# Fitting a minibinder to a HEAT repeat protein

How can a small protein cover oily side chains while satisfying the charges around them? Burying hydrocarbon is generally favorable, but taking water from a charged group is costly unless a partner replaces it. Our target, a HEAT repeat domain-containing protein from Bacteroidota, poses this problem across a largely helical surface.

Target sequence: MTDINQKLEIAYDLMVDNHDAFKEELKTLIATPSSINDTNRFASLLVSLKGQDFIEPLLQTISLSKKGDVWLSDFLFAVVELVDESPEDLEFITPENLVEKLGDWISGSPGELAWKAAGLLKFHQSDAAEKIQLKKLEEHDDFFLTYVECLLGLIWYNKEKHMDLVKKIANDESRDPELRQFAADIERKYC

Starting 65-residue minibinder: MKYYNKDEKSPNGGLTYGELKGLISLRRKWVKRYAKDDPELMELYDKASGDHEPEEKIELFKSIV

The predicted pose of the binder on its target:
Amino acid sequence: MTDINQKLEIAYDLMVDNHDAFKEELKTLIATPSSINDTNRFASLLVSLKGQDFIEPLLQTISLSKKGDVWLSDFLFAVVELVDESPEDLEFITPENLVEKLGDWISGSPGELAWKAAGLLKFHQSDAAEKIQLKKLEEHDDFFLTYVECLLGLIWYNKEKHMDLVKKIANDESRDPELRQFAADIERKYC
Amino acid sequence: MKYYNKDEKSPNGGLTYGELKGLISLRRKWVKRYAKDDPELMELYDKASGDHEPEEKIELFKSIV
Repeated sequence: MTDINQKLEIAYDLMVDNHDAFKEELKTLIATPSSINDTNRFASLLVSLKGQDFIEPLLQTISLSKKGDVWLSDFLFAVVELVDESPEDLEFITPENLVEKLGDWISGSPGELAWKAAGLLKFHQSDAAEKIQLKKLEEHDDFFLTYVECLLGLIWYNKEKHMDLVKKIANDESRDPELRQFAADIERKYC
Repeated sequence: MKYYNKDEKSPNGGLTYGELKGLISLRRKWVKRYAKDDPELMELYDKASGDHEPEEKIELFKSIV
């Protein structure tokens, strides 16, 4: 079992010394995630290092993962955050081979896994992703940020097509106040 | 940066700290995307991205967009 607290202490020294050797060790751990004793802290370490070269290893492990794997939500989180920290994050596209799996998690795993899966799916702009996101938005009983992620995916794919839905959500008093506010902010800034 | 247990409830609207971090992250990403070509907005974004308590960060980002 790898002690992530010890790896966090090394991260400070990495800013001064040899990032490449340490990064290769971290990629080995990404490929063997059951050996990690605290995948939340591990994912936070990967994000703090801001390394785009962790994205592909994370995606490979996610593609082999299943519902119930304790690292899954944390690795989904790490990919999304690393994409956001990339200097050219608008170039990232979620691989097509993950779309069905992400969709299954979004529809079947309400809570943290659906939330993090929706976050990654929004970078795959397609009719397939659109269907998943629209279907999820028919629900009302999941975490509100899952719906925000779905709505952002729709807007990034086809803003004009979905702006009426944004307006509807912004005015839907049955929705979470934070979701309504996000929809209102999208409407205000994109219109 | 102060560590928070992700499953522990925060003082903000019944959210856990993990959920609060997610909300802050989405608000920040939204502001960054909107502001990237406007130097005045990017200055506000940079200030909001500094060290602040989580509740303050949410409001700072909301005030930009």

All structures and binding effects here come from computation, and none has been measured. Each step mutates the reference, meaning the best binder so far, and is compared with it.

## 1. E19→M and V65→Y

Q: Binder E19, in helix 1, rests against target F143, and terminal V65 makes a backbone hydrogen bond to target R188. What do methionine and tyrosine change?

A: The ranking barely moves, so the reference stays. In a shifted pose, M19 still meets F143, while Y65 only grazes target K189. The F143 contact apparently needs no charge.

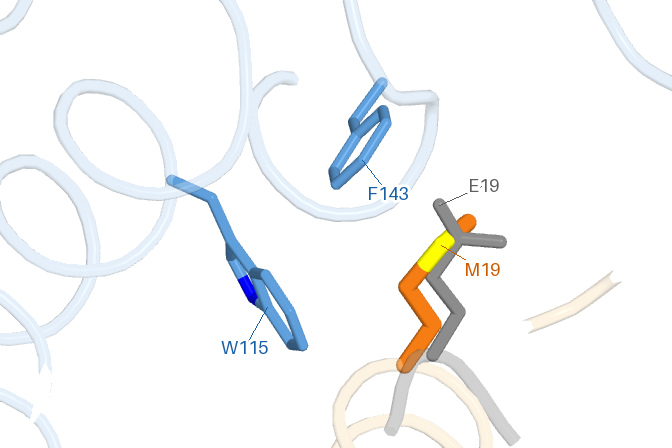
E19→M near target W115 and F143, with the old side chain gray, the new one orange and target residues blue. These views use one predicted model apiece and draw its polar contacts as dashes; only those that persist from model to model count as bonds in the text.

## 2. G22→I

Q: G22, in binder helix 1, lightly touches target W115 and L145. How does isoleucine fare there?

A: It ranks lower, with no reliable pose. A branched side chain may crowd a spot where glycine lets the helix approach closely.

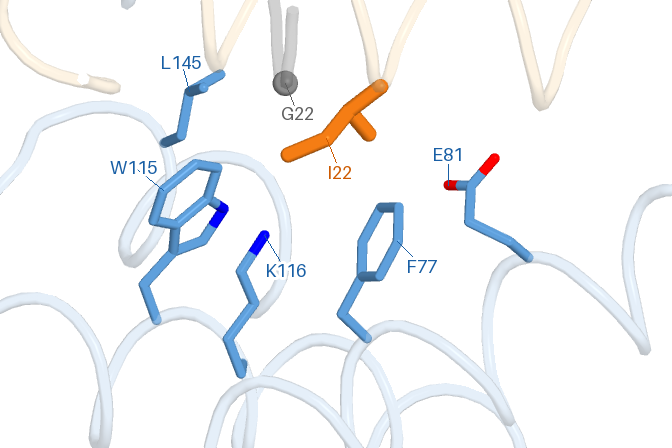
G22→I overlaid on the reference pose, near target W115, K116 and L145.

## 3. R27→Q

Q: Binder R27, on the same helix, lies against target F182 and forms a salt bridge with target D185. What happens with glutamine?

A: Predicted affinity falls. The new contacts are uncertain, but a shorter, neutral side chain cannot keep the salt bridge, which plausibly explains the loss.

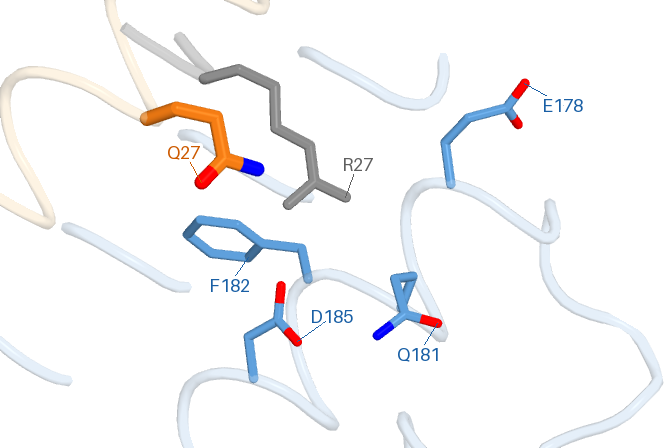
R27→Q beside target F182 and D185.

## 4. K6→R and R27→L

Q: Binder loop residue K6 touches target N40 and pairs with target E112. What if it becomes arginine while leucine replaces R27, the partner of target F182 and D185?

A: The pair is computed to be unfavorable, and its placement is unclear. Losing R27's charge again is a likely cause, though K6→R may contribute.

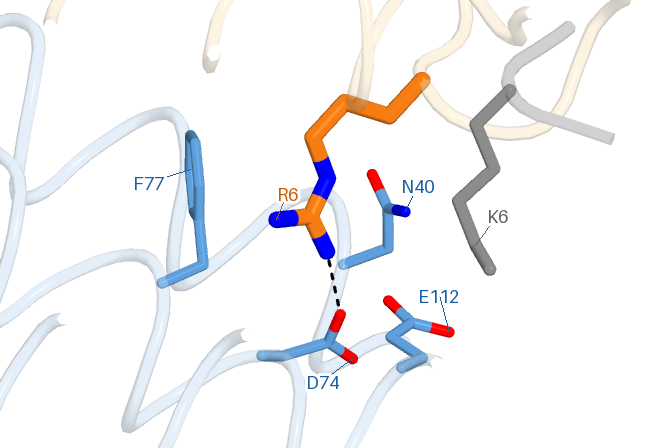
K6→R near target N40, D74 and E112.

## 5. E19→Y and G22→M

Q: Suppose binder E19, against target F143, becomes tyrosine, and G22, near target W115 and L145, becomes methionine. Which way does the ranking go?

A: The variant ranks lower and lacks a dependable pose. Crowding at position 22 would fit step 2, but the tyrosine's effect cannot be separated.

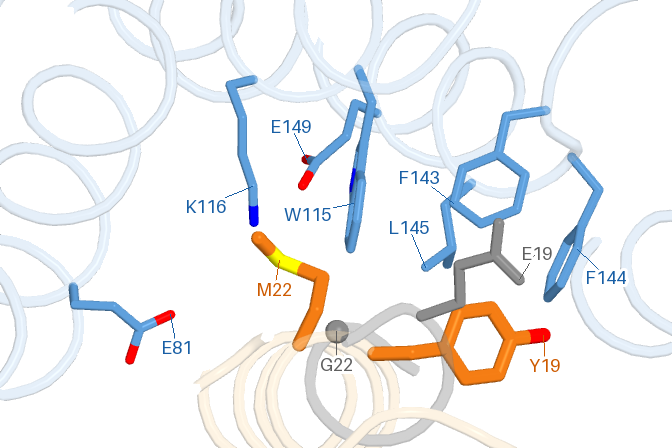
E19→Y and G22→M near target W115, F143 and L145.

## 6. R27→S and R33→V

Q: In binder helix 1, R27 engages target F182 and D185, and R33 leans on target W156. What follows from serine and valine?

A: These mutations are expected to reduce affinity. No trustworthy pose emerges, but both replacements may be too short to reach the old partners.

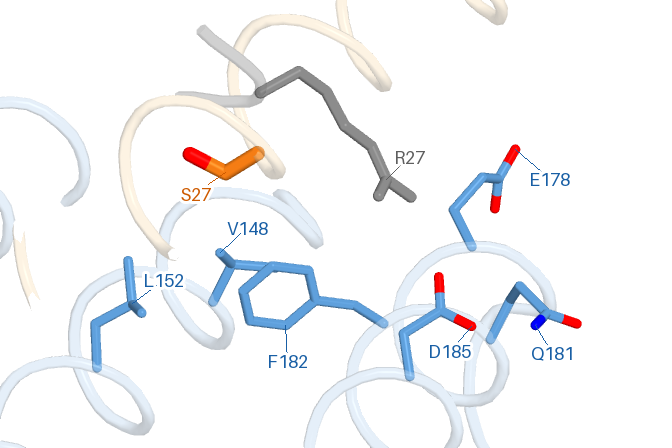
R27→S near target Q181, F182 and D185.

## 7. G22→D and R33→K

Q: Now aspartate replaces binder G22, beside target W115 and L145, and lysine replaces R33, on target W156. What do you expect?

A: Predicted affinity is about level, and we keep the reference. The binder shifts: D22 meets target K189, K33 has no steady partner, and R27 leaves target F182. Binder K2 and E19 gain salt bridges to target E91 and K159, respectively, perhaps offsetting the losses. This does not show that aspartate fits the original pose.

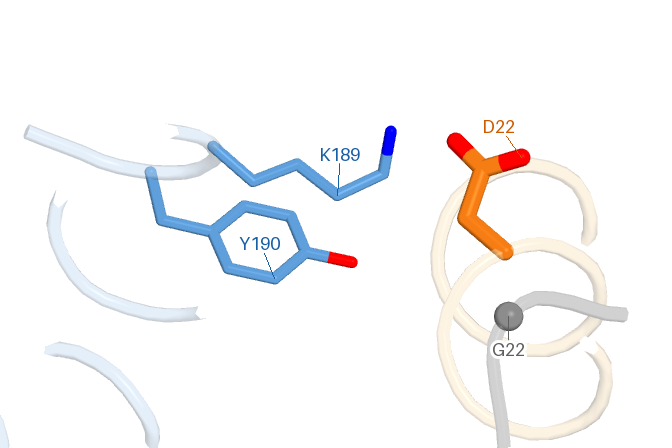
G22→D near target K189 and Y190, with the old binder overlaid on the new pose.

## 8. L26→V and R28→Y

Q: In binder helix 1, L26 nestles among target L145, V148, E149 and F182, while R28 pairs with target E81, D84 and E85. How do valine and tyrosine compare?

A: Together they are predicted to destabilize the complex, and the pose is unresolved. Valine's shorter reach, the lost positive charge, or both could be responsible.

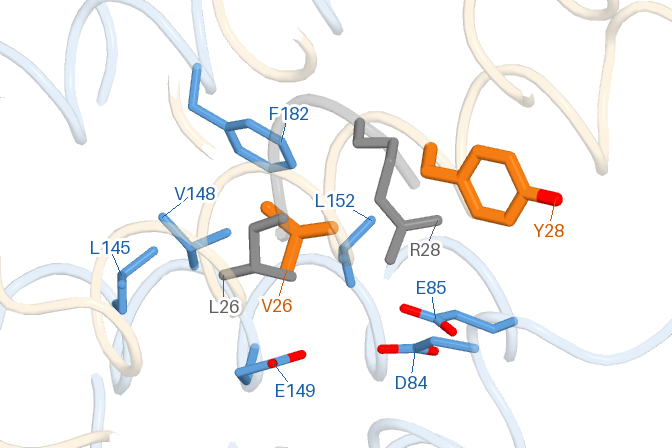
L26→V and R28→Y near target D84, E85, V148 and F182.

## 9. N12→Y

Q: Binder loop residue N12 has no lasting contact with the target. Does tyrosine there matter?

A: The variant ranks higher and becomes the reference. The pose shifts, Y12 hydrogen-bonds to target E178, and binder K29 gains a salt bridge to target D84. Tyrosine's longer reach probably helps, as may the repositioning.

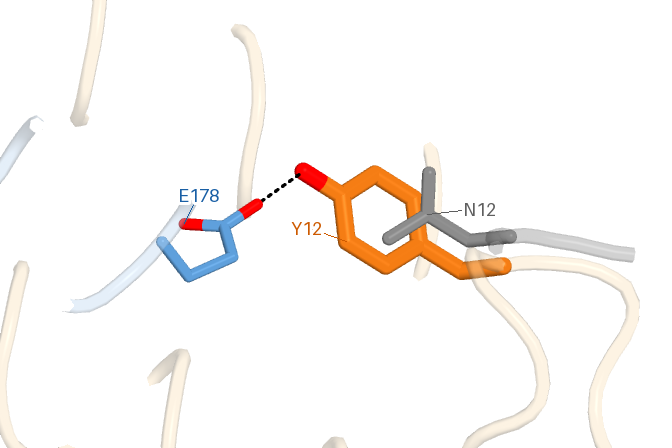
N12→Y beside target E178.

## 10. Y3→R

Q: Y3, in a binder loop, lies against target R41. What does arginine do in its place?

A: Predicted affinity falls sharply, and no pose is convincing. An aromatic ring can lie flat against arginine, whereas another positive charge probably repels it.

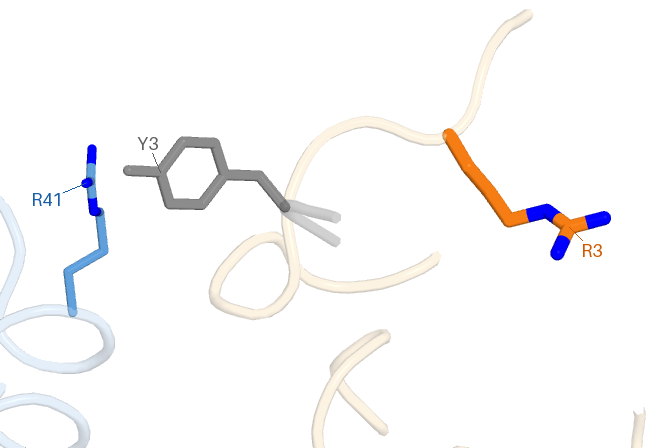
Y3→R overlaid on the reference pose, beside target R41.

## 11. G22→W and L23→V

Q: Binder G22 skims target W115 and L145, and its helical neighbor L23 covers target F144 and L145. What comes of tryptophan and valine?

A: This variant ranks far lower and cannot be placed reliably. Tryptophan may obstruct the close approach, while valine may cover less hydrophobic surface.

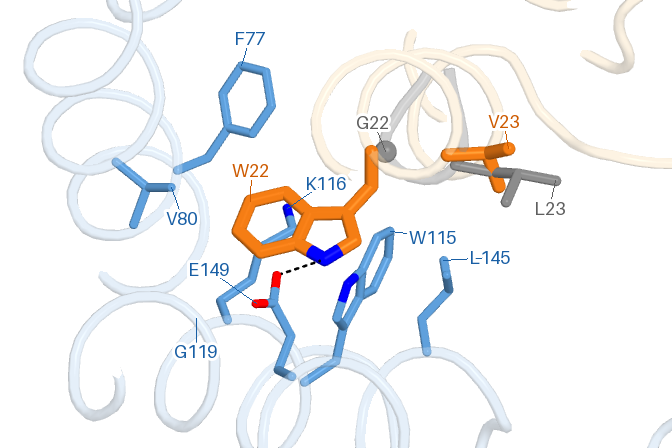
G22→W and L23→V near target W115, L145 and E149.

## 12. R27→K and K29→N

Q: Along binder helix 1, R27 contacts target F182 and D185, and K29 pairs with target E81 and D84. What about lysine and asparagine?

A: The combination is computed to be strongly unfavorable, with uncertain contacts. Lysine keeps the charge but lacks arginine's flat tip, and asparagine gives up both charge and reach. Either could matter.

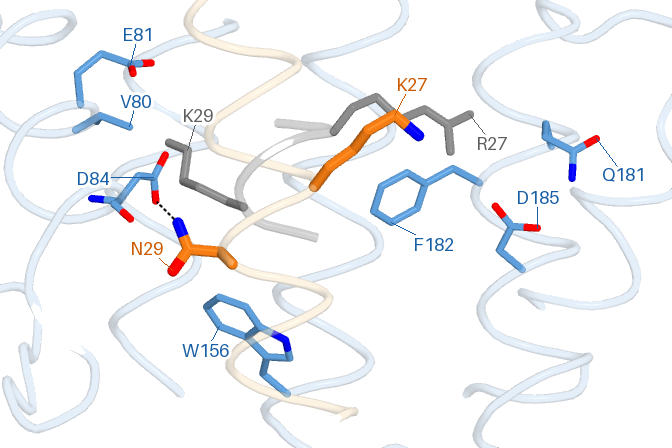
R27→K and K29→N near target E81, D84, F182 and D185.

## 13. K21→M and W30→F

Q: Also in binder helix 1, K21 hydrogen-bonds to target S44 and touches target F77, while W30 sits among target L152, F182, I186, K189 and Y190. How do methionine and phenylalanine fare?

A: Predicted affinity rises, and both carry forward. M21 contacts target F77 and E81; F30 keeps most of tryptophan's neighbors, exchanging target L152 for D185. Methionine may suit the F77 ring, or phenylalanine may settle more easily, but neither is tested alone.

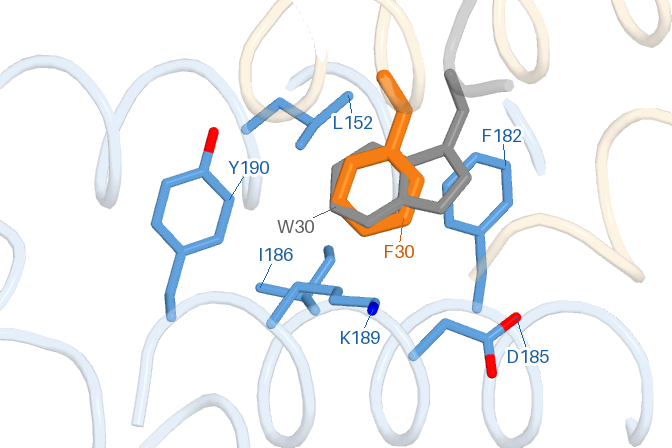
W30→F among target L152, F182, I186 and K189.

## 14. L23→Y and K29→Q

Q: Binder L23 covers target F144 and L145, while K29 now pairs with target D84 and touches target F123. What do tyrosine and glutamine bring?

A: They are expected to enhance affinity greatly, giving a new reference. Y23 keeps leucine's contacts, reaches target F182 and hydrogen-bonds to target E178. Q29 stays against D84 and hydrogen-bonds to target K122. Binder R28 and K36 gain salt bridges to target D84 and E88, respectively. Tyrosine seems suited to an oily patch with an acidic edge, and glutamine to mixed charges, so the credit may be shared.

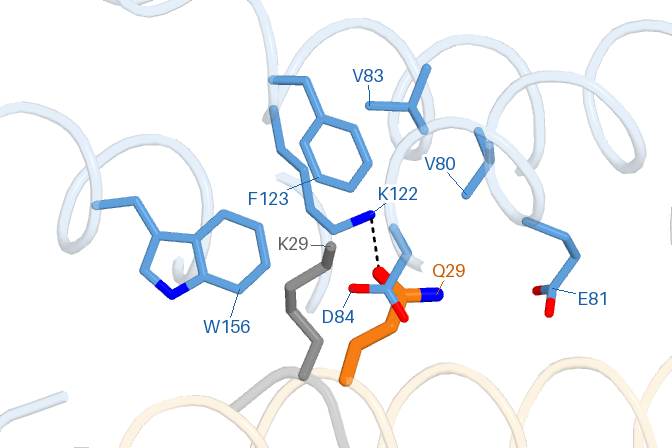
K29→Q near target D84, K122 and F123.

## 15. Q29→P

Q: Binder Q29 touches target D84 and hydrogen-bonds to target K122. What is the effect of proline?

A: It is predicted to destabilize the complex severely, and no clear pose remains. Proline lacks a backbone amide hydrogen and probably distorts helix 1, besides removing glutamine's hydrogen bond.

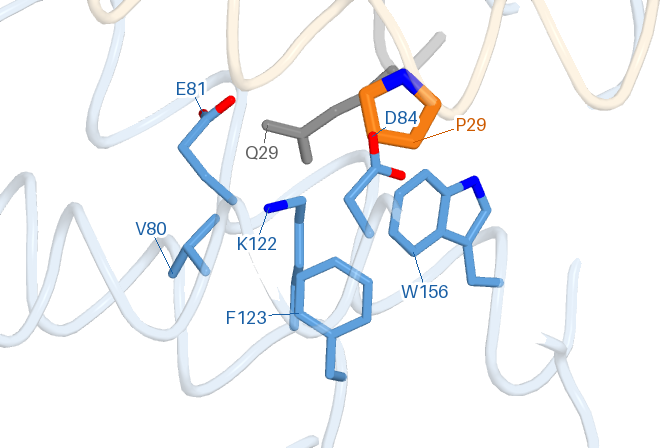
Q29→P overlaid on the reference pose, near target D84 and K122.

## 16. K6→T and R28→H

Q: Binder K6 forms salt bridges with target D74 and E112, as R28 does with target E81, D84 and E85. Where do threonine and histidine leave us?

A: The ranking is essentially unchanged, and the reference stands. T6 only brushes target N40, while H28 touches and hydrogen-bonds to D84. Binder K32 gains a hydrogen bond to the backbone of target S86, and K36 loses target E88. The contacts do not readily explain why losing these salt bridges costs so little.

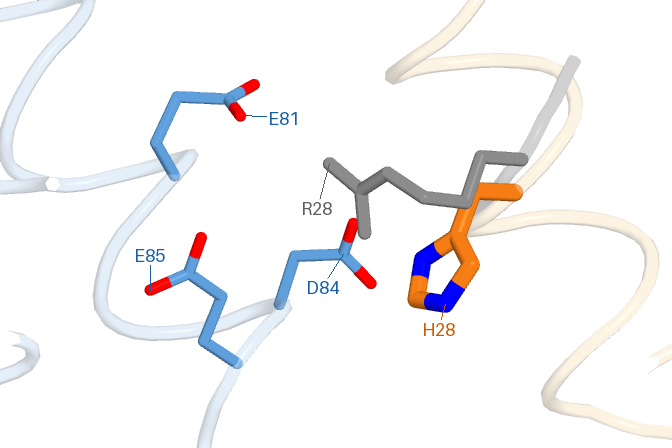
R28→H beside target E81, D84 and E85.

## What this target wants

The best design comes from step 14 and carries N12→Y, K21→M, L23→Y, K29→Q and W30→F. It ranks far higher than the start, with a confidently predicted interface.

Final sequence: MKYYNKDEKSPYGGLTYGELMGYISLRRQFVKRYAKDDPELMELYDKASGDHEPEEKIELFKSIV

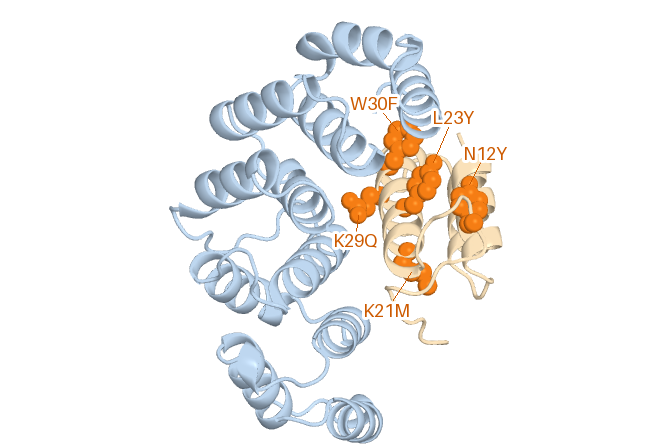
The final complex, with the target pale blue, the binder pale orange and side chains that differ from the start as orange spheres.

The predictions favor a binder helix that lays aromatic and aliphatic side chains, here Y23, L26 and F30, around target F182, with Y23 also hydrogen-bonding to target E178. Alongside, they favor arginine at 27 for target D185 and tyrosine at 3 against target R41. Methionine at 21 and glutamine at 29 belong to favorable pairs, as do F30 and Y23, so individual shares remain unknown. Tyrosine at 12 is favorable when introduced, although its hydrogen bond is not among the final contacts.

The predictions discourage bulky hydrophobic residues at binder position 22, proline at 29, arginine at 3 and replacing R27. The salt bridges of binder K6 and R28 appear more negotiable, a reminder that a modelled contact need not be an essential one.